Side-chain variants of a minibinder against a Sphingomonadaceae response regulator receiver protein

Target sequence: MVLVVESDAGLRRAMHLLLIARGYGVKAYADEGFLIGDPATRDGACLIAEYRPPYADGIGLLRQLRAARWHHPAILTTDDRSAETESRAHGAGYAHVLRKPFAHHVLLDLVDGVLSRGPRQARE

Starting binder, 68 residues: MTEEDKKIVEKAAKQVKKIMLKKRGPEMGKKAEKLVLRFDAETAKVMLKVIKKSSAEKIVDFVEEELQ

Co-folded model of the target and the binder:
Amino acid sequence: MVLVVESDAGLRRAMHLLLIARGYGVKAYADEGFLIGDPATRDGACLIAEYRPPYADGIGLLRQLRAARWHHPAILTTDDRSAETESRAHGAGYAHVLRKPFAHHVLLDLVDGVLSRGPRQARE
Amino acid sequence: MTEEDKKIVEKAAKQVKKIMLKKRGPEMGKKAEKLVLRFDAETAKVMLKVIKKSSAEKIVDFVEEELQ
Repeated sequence: MVLVVESDAGLRRAMHLLLIARGYGVKAYADEGFLIGDPATRDGACLIAEYRPPYADGIGLLRQLRAARWHHPAILTTDDRSAETESRAHGAGYAHVLRKPFAHHVLLDLVDGVLSRGPRQARE
Repeated sequence: MTEEDKKIVEKAAKQVKKIMLKKRGPEMGKKAEKLVLRFDAETAKVMLKVIKKSSAEKIVDFVEEELQ
């Protein structure tokens, strides 16, 4: 199951549907507070989280999940291009930083890669 | 929104309605149709692709989550 935190409703719906089409189960949240409060988070195998301060803090979210012994791969999405943000994201445990706007196939290929599935048609 | 975009959104709404009608009954089918009619054309295109590629249960789960 892929956990998604994205504040924009249109993008959140599109990401959810794209991941379903790739064969993943998905739980999508408008903000990190809803993810943290959901027991379904335990079943997550990957996180895709937005970083857009002060409104979205994917870096803080992953640090909190790591402290709670959630050790699955994570991908950060952000419109911030700074090397500082990329360094902080990797320091928090993110495998990739994906810059907005992004092509749909780039997101899907990153998720496939962190879950060690490789490119595939149909879901599993 | 263009006429082609409207047709794409309407097509997606009808297909989701049919799925939800079969799986959850006519009232849920109507609610699902109303939901999808609000999608932009890009999201509707993705929805049509998902309908072809995914199990009906995944479509039902998505719709129920959106309607909460």

The target was a response regulator receiver protein from Sphingomonadaceae, possibly a single domain of it. The site lay along a target helix, with G10, R12, R13, A14 and H16 toward one end and a hydrophobic patch of L17, L18, I20 and A21 toward the other. It continued through a loop (G23, Y24) into a strand (V26, K27, A28).

In the starting binder, helix 3 covered the hydrophobic patch: V46 lay against target L17 and L18, M47 against L17, and V50 against L17, I20 and A21. From helix 4, K58 rested on target I20, F62 packed on H16 and L17, and E65 and E66 formed salt bridges with K27 and R13, respectively. Binder F39, in a loop, also lay against target R13.

All structures and outcomes here came from computational prediction, and none was checked by experiment. Each trial made one mutation in the binder and was compared with the baseline, meaning the best design up to that point.

Trial 1. T43V, in helix 3, ranked far better than the starting design and became the baseline. The threonine had only grazed target G10, R13, A14 and L17, whereas the valine packed against G10. Elsewhere, binder E65 gained a hydrogen bond to the backbone of target A28. Replacing a hydroxyl with a methyl keeps the branched shape, and probably suited the flat surface at a glycine, which offers no polar side chain as a partner.

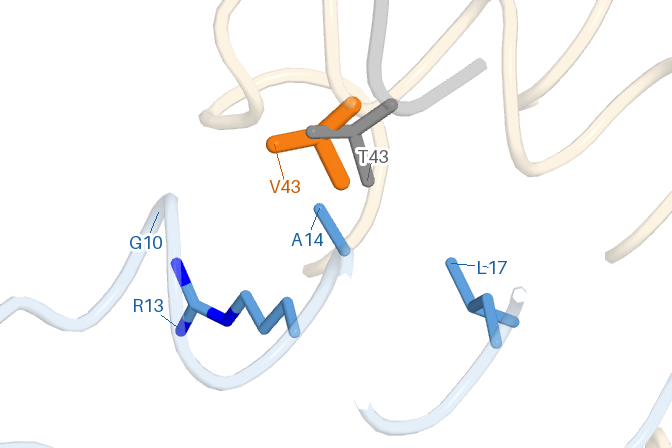
T43V beside target G10, R13, A14 and L17, with the old side chain in gray, the new one in orange and target residues in blue. Here and below, any dashes link polar atoms that lie close in one sampled model; the text follows the consensus of the predictions, so the two can differ.

Trial 2. F39E, in the loop before helix 3, was computed to be strongly unfavorable and was dropped. The phenylalanine had lain against target R13, and with glutamate the binder could not be placed reliably. An acid might seem a natural partner for arginine, but the ring's broad face, which can stack on a guanidinium group, was apparently worth more.

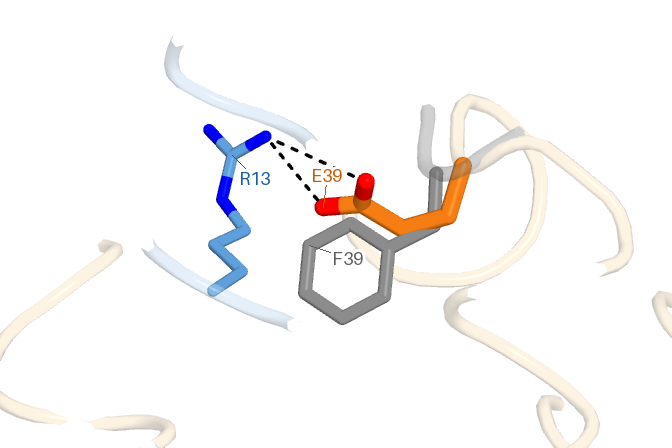
F39E shown with target R13.

Trial 3. With V50K, in helix 3, predicted affinity was much lower, so the valine stayed. It had sat among target L17, I20 and A21, and the lysine variant gave no dependable model of the complex. The likely cost was burying a long, charged side chain in a nonpolar patch.

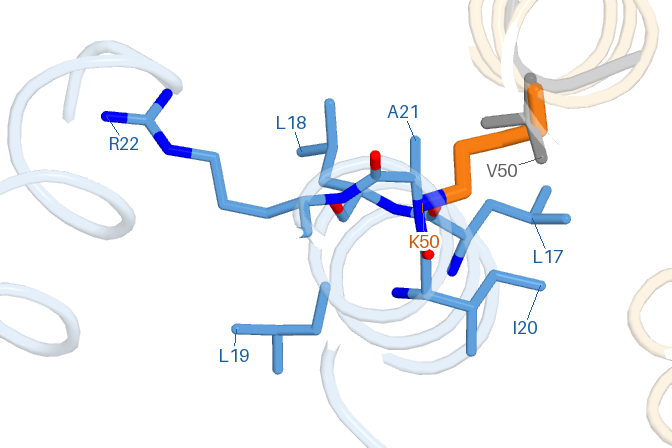
V50K laid onto the earlier design's pose, with target residues L17 through R22.

Trial 4. F62E, in helix 4, ranked far worse and was discarded. In the baseline the ring spanned target R13, H16 and L17, linking the polar and hydrophobic parts of the helix. Glutamate left the binding mode uncertain, plausibly because it removed that packing surface and brought a charge next to L17.

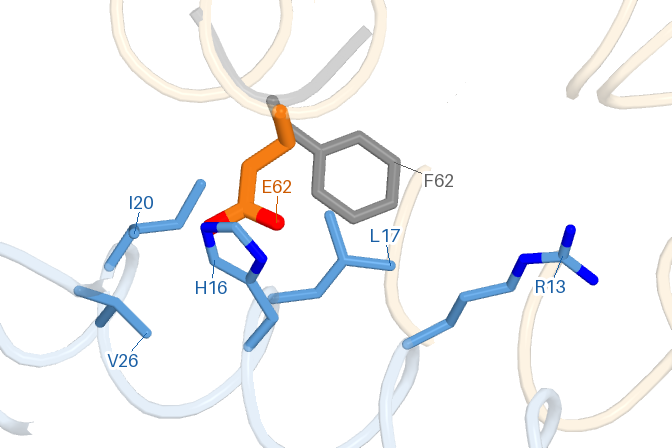
F62E overlaid on the earlier design's pose, near target R13, H16, L17, I20 and V26.

Trial 5. The loop mutation F39K was predicted to be very harmful, and the baseline stood. The ring that had covered target R13 was gone, and no trustworthy pose emerged. Lysine could have repelled the arginine, but glutamate had also fared badly here, so loss of aromatic packing was the simpler shared explanation.

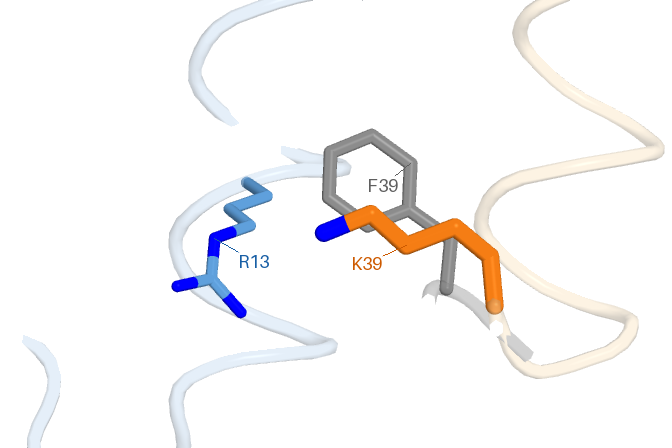
F39K next to target R13.

Trial 6. E65N, in helix 4, gave higher predicted affinity and was carried forward with T43V. The glutamate's contact in the baseline was a hydrogen bond to the backbone of target A28. Asparagine kept that bond and added packing on target H16. The shorter, neutral amide, which can both donate and accept hydrogen bonds, seemed to fit better between the target's helix and strand.

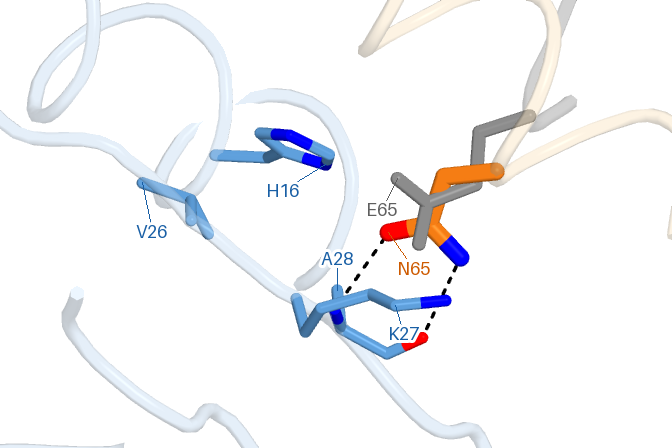
E65N with target H16, V26, K27 and A28.

Trial 7. E66Q, one position further along helix 4, ranked far worse and was not kept. Glutamate had packed on target R13 and formed a salt bridge with it. Glutamine still packed there but offered only a neutral hydrogen bond, and binder N65 lost its bond to the backbone of target A28. Since the two side chains are nearly the same size, the result pointed to the charge as the important feature.

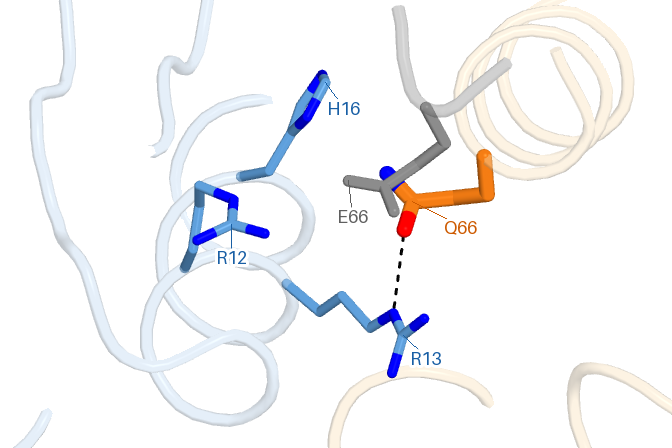
E66Q alongside target R12, R13 and H16.

Trial 8. Predicted affinity was far lower with F62H, in helix 4, and phenylalanine was retained. In this baseline it contacted target R13, H16, L17 and I20, while the histidine variant had no well-defined placement. Histidine is aromatic too, but its smaller, more polar ring was presumably a poor match for the leucine and isoleucine.

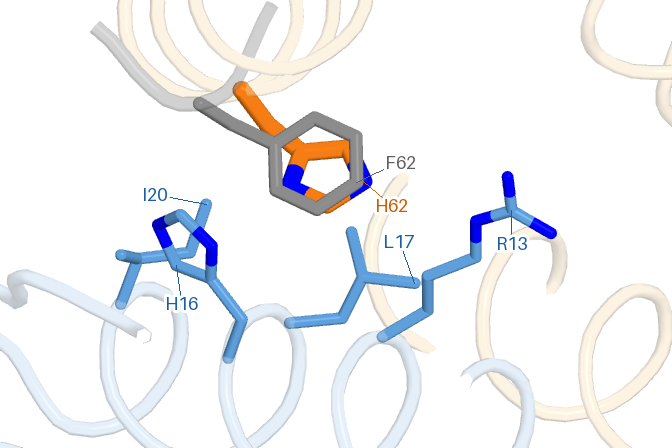
F62H among target R13, H16, L17 and I20.

Trial 9. K58L, early in helix 4, was computed to be unfavorable and was set aside. The lysine had rested on target I20 and donated a hydrogen bond to the backbone of G23. Leucine lost the bond and only brushed I20. Reach and a polar tip appeared to serve this edge of the site better than added hydrophobicity.

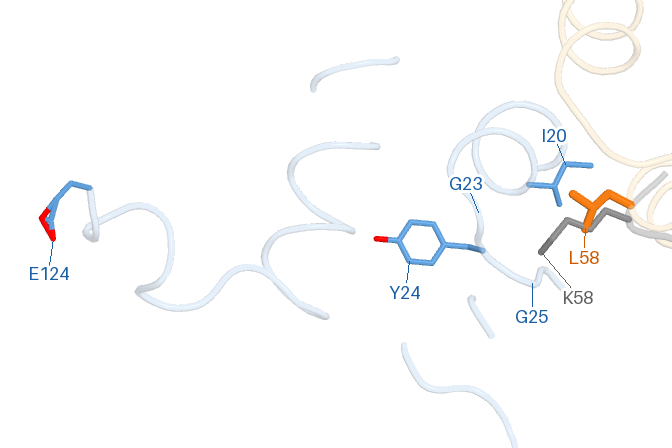
K58L with target I20, G23, Y24, G25 and E124.

Trial 10. S54V, in the loop between helices 3 and 4, was predicted to be helpful and joined T43V and E65N in the baseline. Serine had made only glancing contact with target I20 and A21, whereas valine settled onto A21. A compact nonpolar group probably extended the hydrophobic contact already made by binder V50.

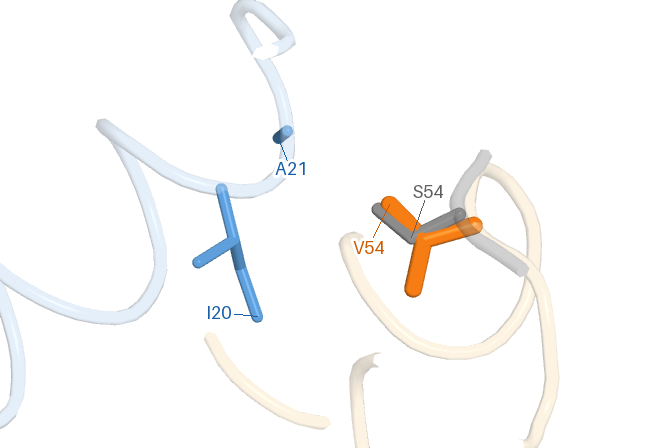
S54V beside target I20 and A21.

Trial 11. E42K, in helix 3, was predicted to be harmless, but it brought no gain and was not adopted. The glutamate had no consistent contact with the target, and the lysine just skimmed target H104. The charge reversal was likely tolerated because this position lay outside the main interface.

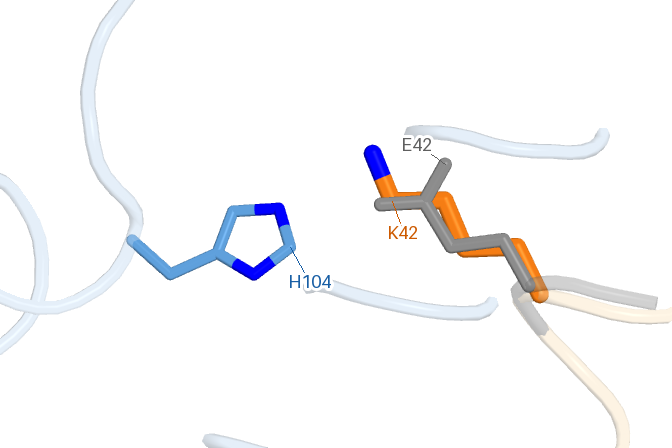
E42K and target H104.

Trial 12. E66W, in helix 4, was computed to be highly unfavorable, leaving the baseline unchanged. Tryptophan packed on target R12 and R13 and hydrogen-bonded to H16, but the salt bridge to R13 disappeared, as did the packing of binder N65 on target H16. As with glutamine, neutral contacts apparently could not make up for losing the charge pair and disturbing the neighboring asparagine.

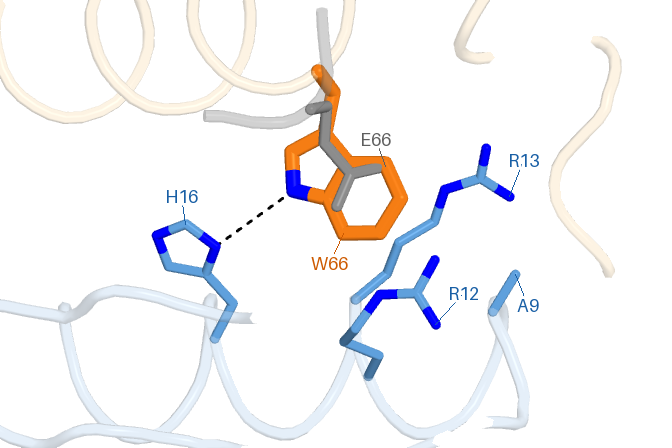
E66W with target A9, R12, R13 and H16.

Trial 13. D40N, in the loop before helix 3, ranked about level with the baseline, so aspartate remained. Both side chains made only marginal contact with target G10. Unlike the similar acid-to-amide change at position 66, this one removed no salt bridge to the target, which may explain why it mattered so little.

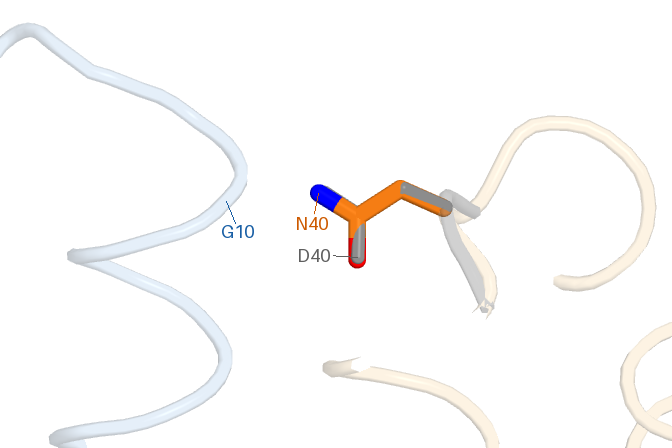
D40N near target G10.

Trial 14. F62P, within helix 4, gave much lower predicted affinity and was rejected. Where phenylalanine had packed on target R13, H16 and L17, proline made no lasting contact, and the binder adopted a different pose. Beyond removing the ring, proline may have distorted the helix, since it lacks the backbone NH needed for helical hydrogen bonding.

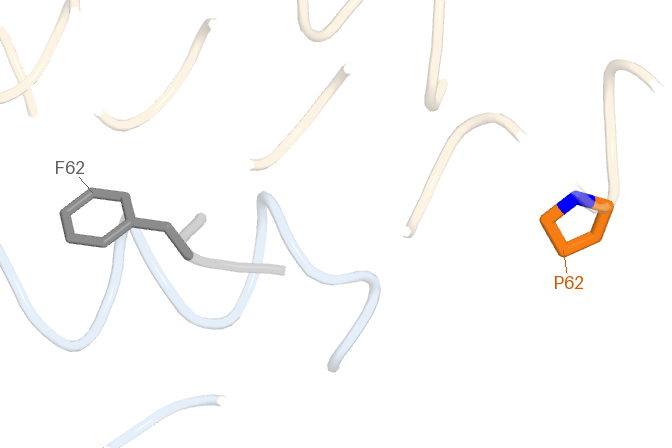
F62P with the old binder laid onto the new pose and no target residue close enough to be drawn.

Trial 15. V54F, in the loop after helix 3, ranked far worse, and valine was kept. Both residues packed on target A21, so the contacts did not explain the drop. One possibility was that the large ring fitted poorly in a space suited to valine.

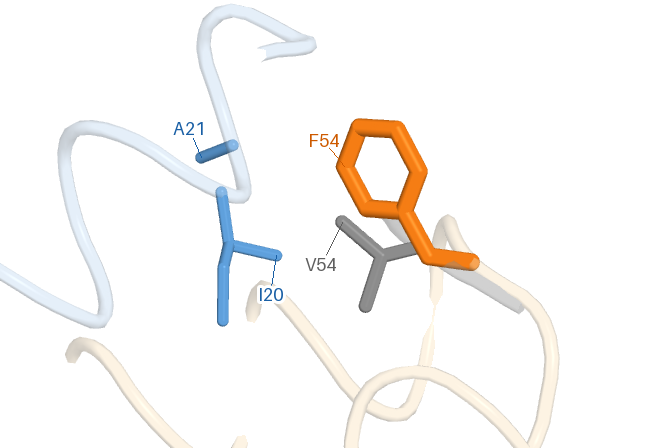
V54F shown with target I20 and A21.

Trial 16. F62I, in helix 4, was predicted to be severely harmful and went no further. The phenylalanine had covered target R13, H16 and L17, but with isoleucine the prediction did not settle on a credible complex. Hydrophobicity alone thus seemed insufficient, perhaps because a short, branched side chain cannot span the same surface as a flat ring.

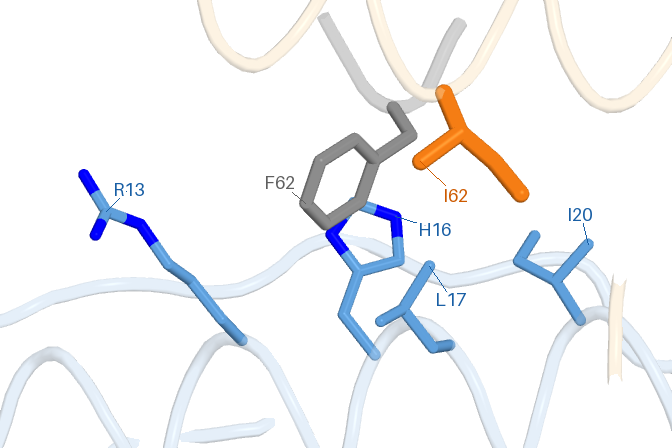
F62I beside target R13, H16, L17 and I20.

Trial 17. The loop mutation V54L was computed to be strongly unfavorable and was not retained. Leucine packed on target I20 as well as A21, where valine had packed only on A21, but binder V50 lost its own contact with I20. Together with V54F, this suggested that side chains larger than valine crowded this end of the interface, even when they touched more of the target.

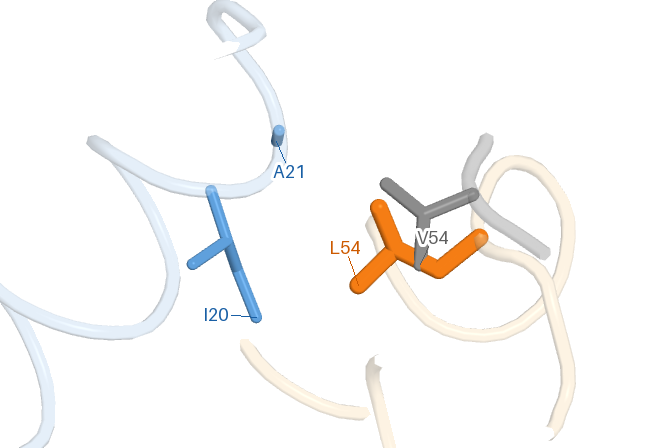
V54L next to target I20 and A21.

Trial 18. F39D, in the loop before helix 3, ranked worse, and the baseline kept its phenylalanine. Aspartate replaced the packing on target R13 with a salt bridge. Binder L35 also came to rest on R13, and binder E66 gained a salt bridge with target R12. These contacts may have softened the loss, which was milder than those of F39E and F39K against an earlier baseline, but they apparently did not replace the ring.

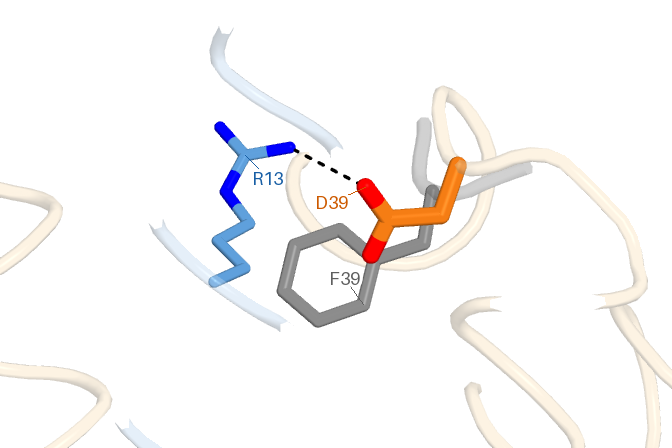
F39D alongside target R13.

Trial 19. With F62Y, in helix 4, predicted affinity was far lower, and the mutation was dropped. Tyrosine kept the contacts with target H16 and L17 but not the one with R13. Binder V50 also lost its packing on target I20, and binder E66 its packing on R13. The added hydroxyl probably did not fit, shifting the ring and loosening other parts of the interface.

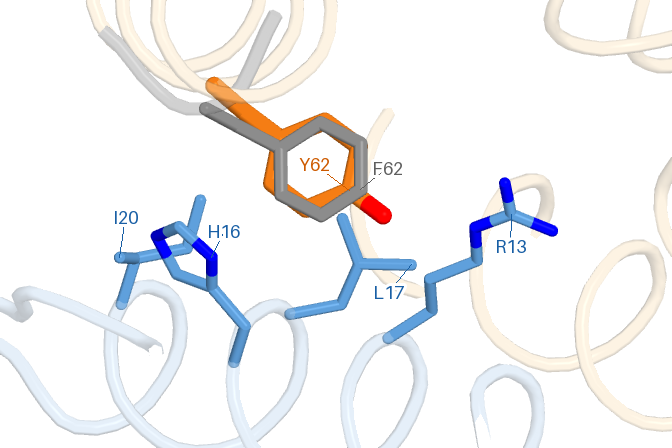
F62Y among target R13, H16, L17 and I20.

The best design overall was the baseline set in trial 10, carrying T43V, S54V and E65N. It ranked far better than the starting binder, and its interface was predicted with confidence.

Final sequence: MTEEDKKIVEKAAKQVKKIMLKKRGPEMGKKAEKLVLRFDAEVAKVMLKVIKKVSAEKIVDFVENELQ

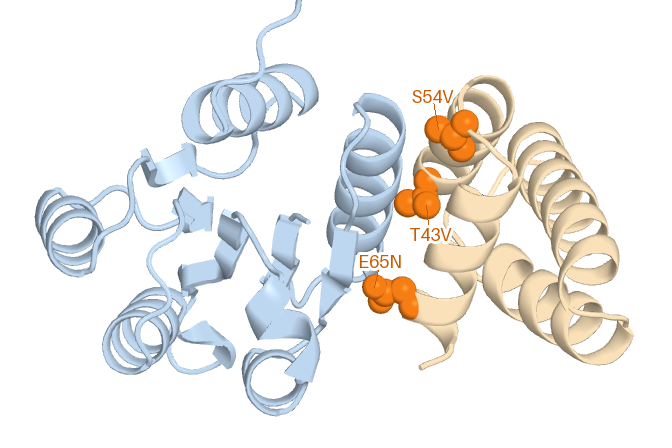
The whole final complex, with the target in pale blue, the binder in pale orange and the side chains that differ from the start as orange spheres.

Along the target helix, the predictions favored a row of nonpolar binder side chains: V43 on target G10 and R13, V46 on L17 and L18, M47 on L17, V50 on L17, I20 and A21, and V54 on A21. Valine outranked a small hydroxyl-bearing residue at both 43 and 54. Extra bulk at 54 and lysine at 50 were strongly disfavored. Positions 46 and 47 were never varied, so their role was inferred from contacts alone.

Around target R13 and H16, the predictions favored two phenylalanines and an acid. Binder F39 outranked every charged replacement tried, including one that formed a salt bridge. F62 tolerated none of its substitutes, not even tyrosine or histidine. Position 66 did best as a glutamate paired with target R13, and position 65 as an asparagine reaching both target H16 and the backbone of A28. At the rim, lysine was preferred to leucine at binder position 58, although it was not among the final model's main contacts, while the changes tried at 40 and 42 made little difference.

For a new binder to this site, the predictions favored enclosing target R13 with phenyl rings and a carboxylate, covering the L17 patch with closely fitting hydrophobic residues, and offering the strand backbone a short amide. They argued against placing charge on the hydrophobic patch, replacing either ring, neutralizing binder position 66 or enlarging position 54 beyond valine.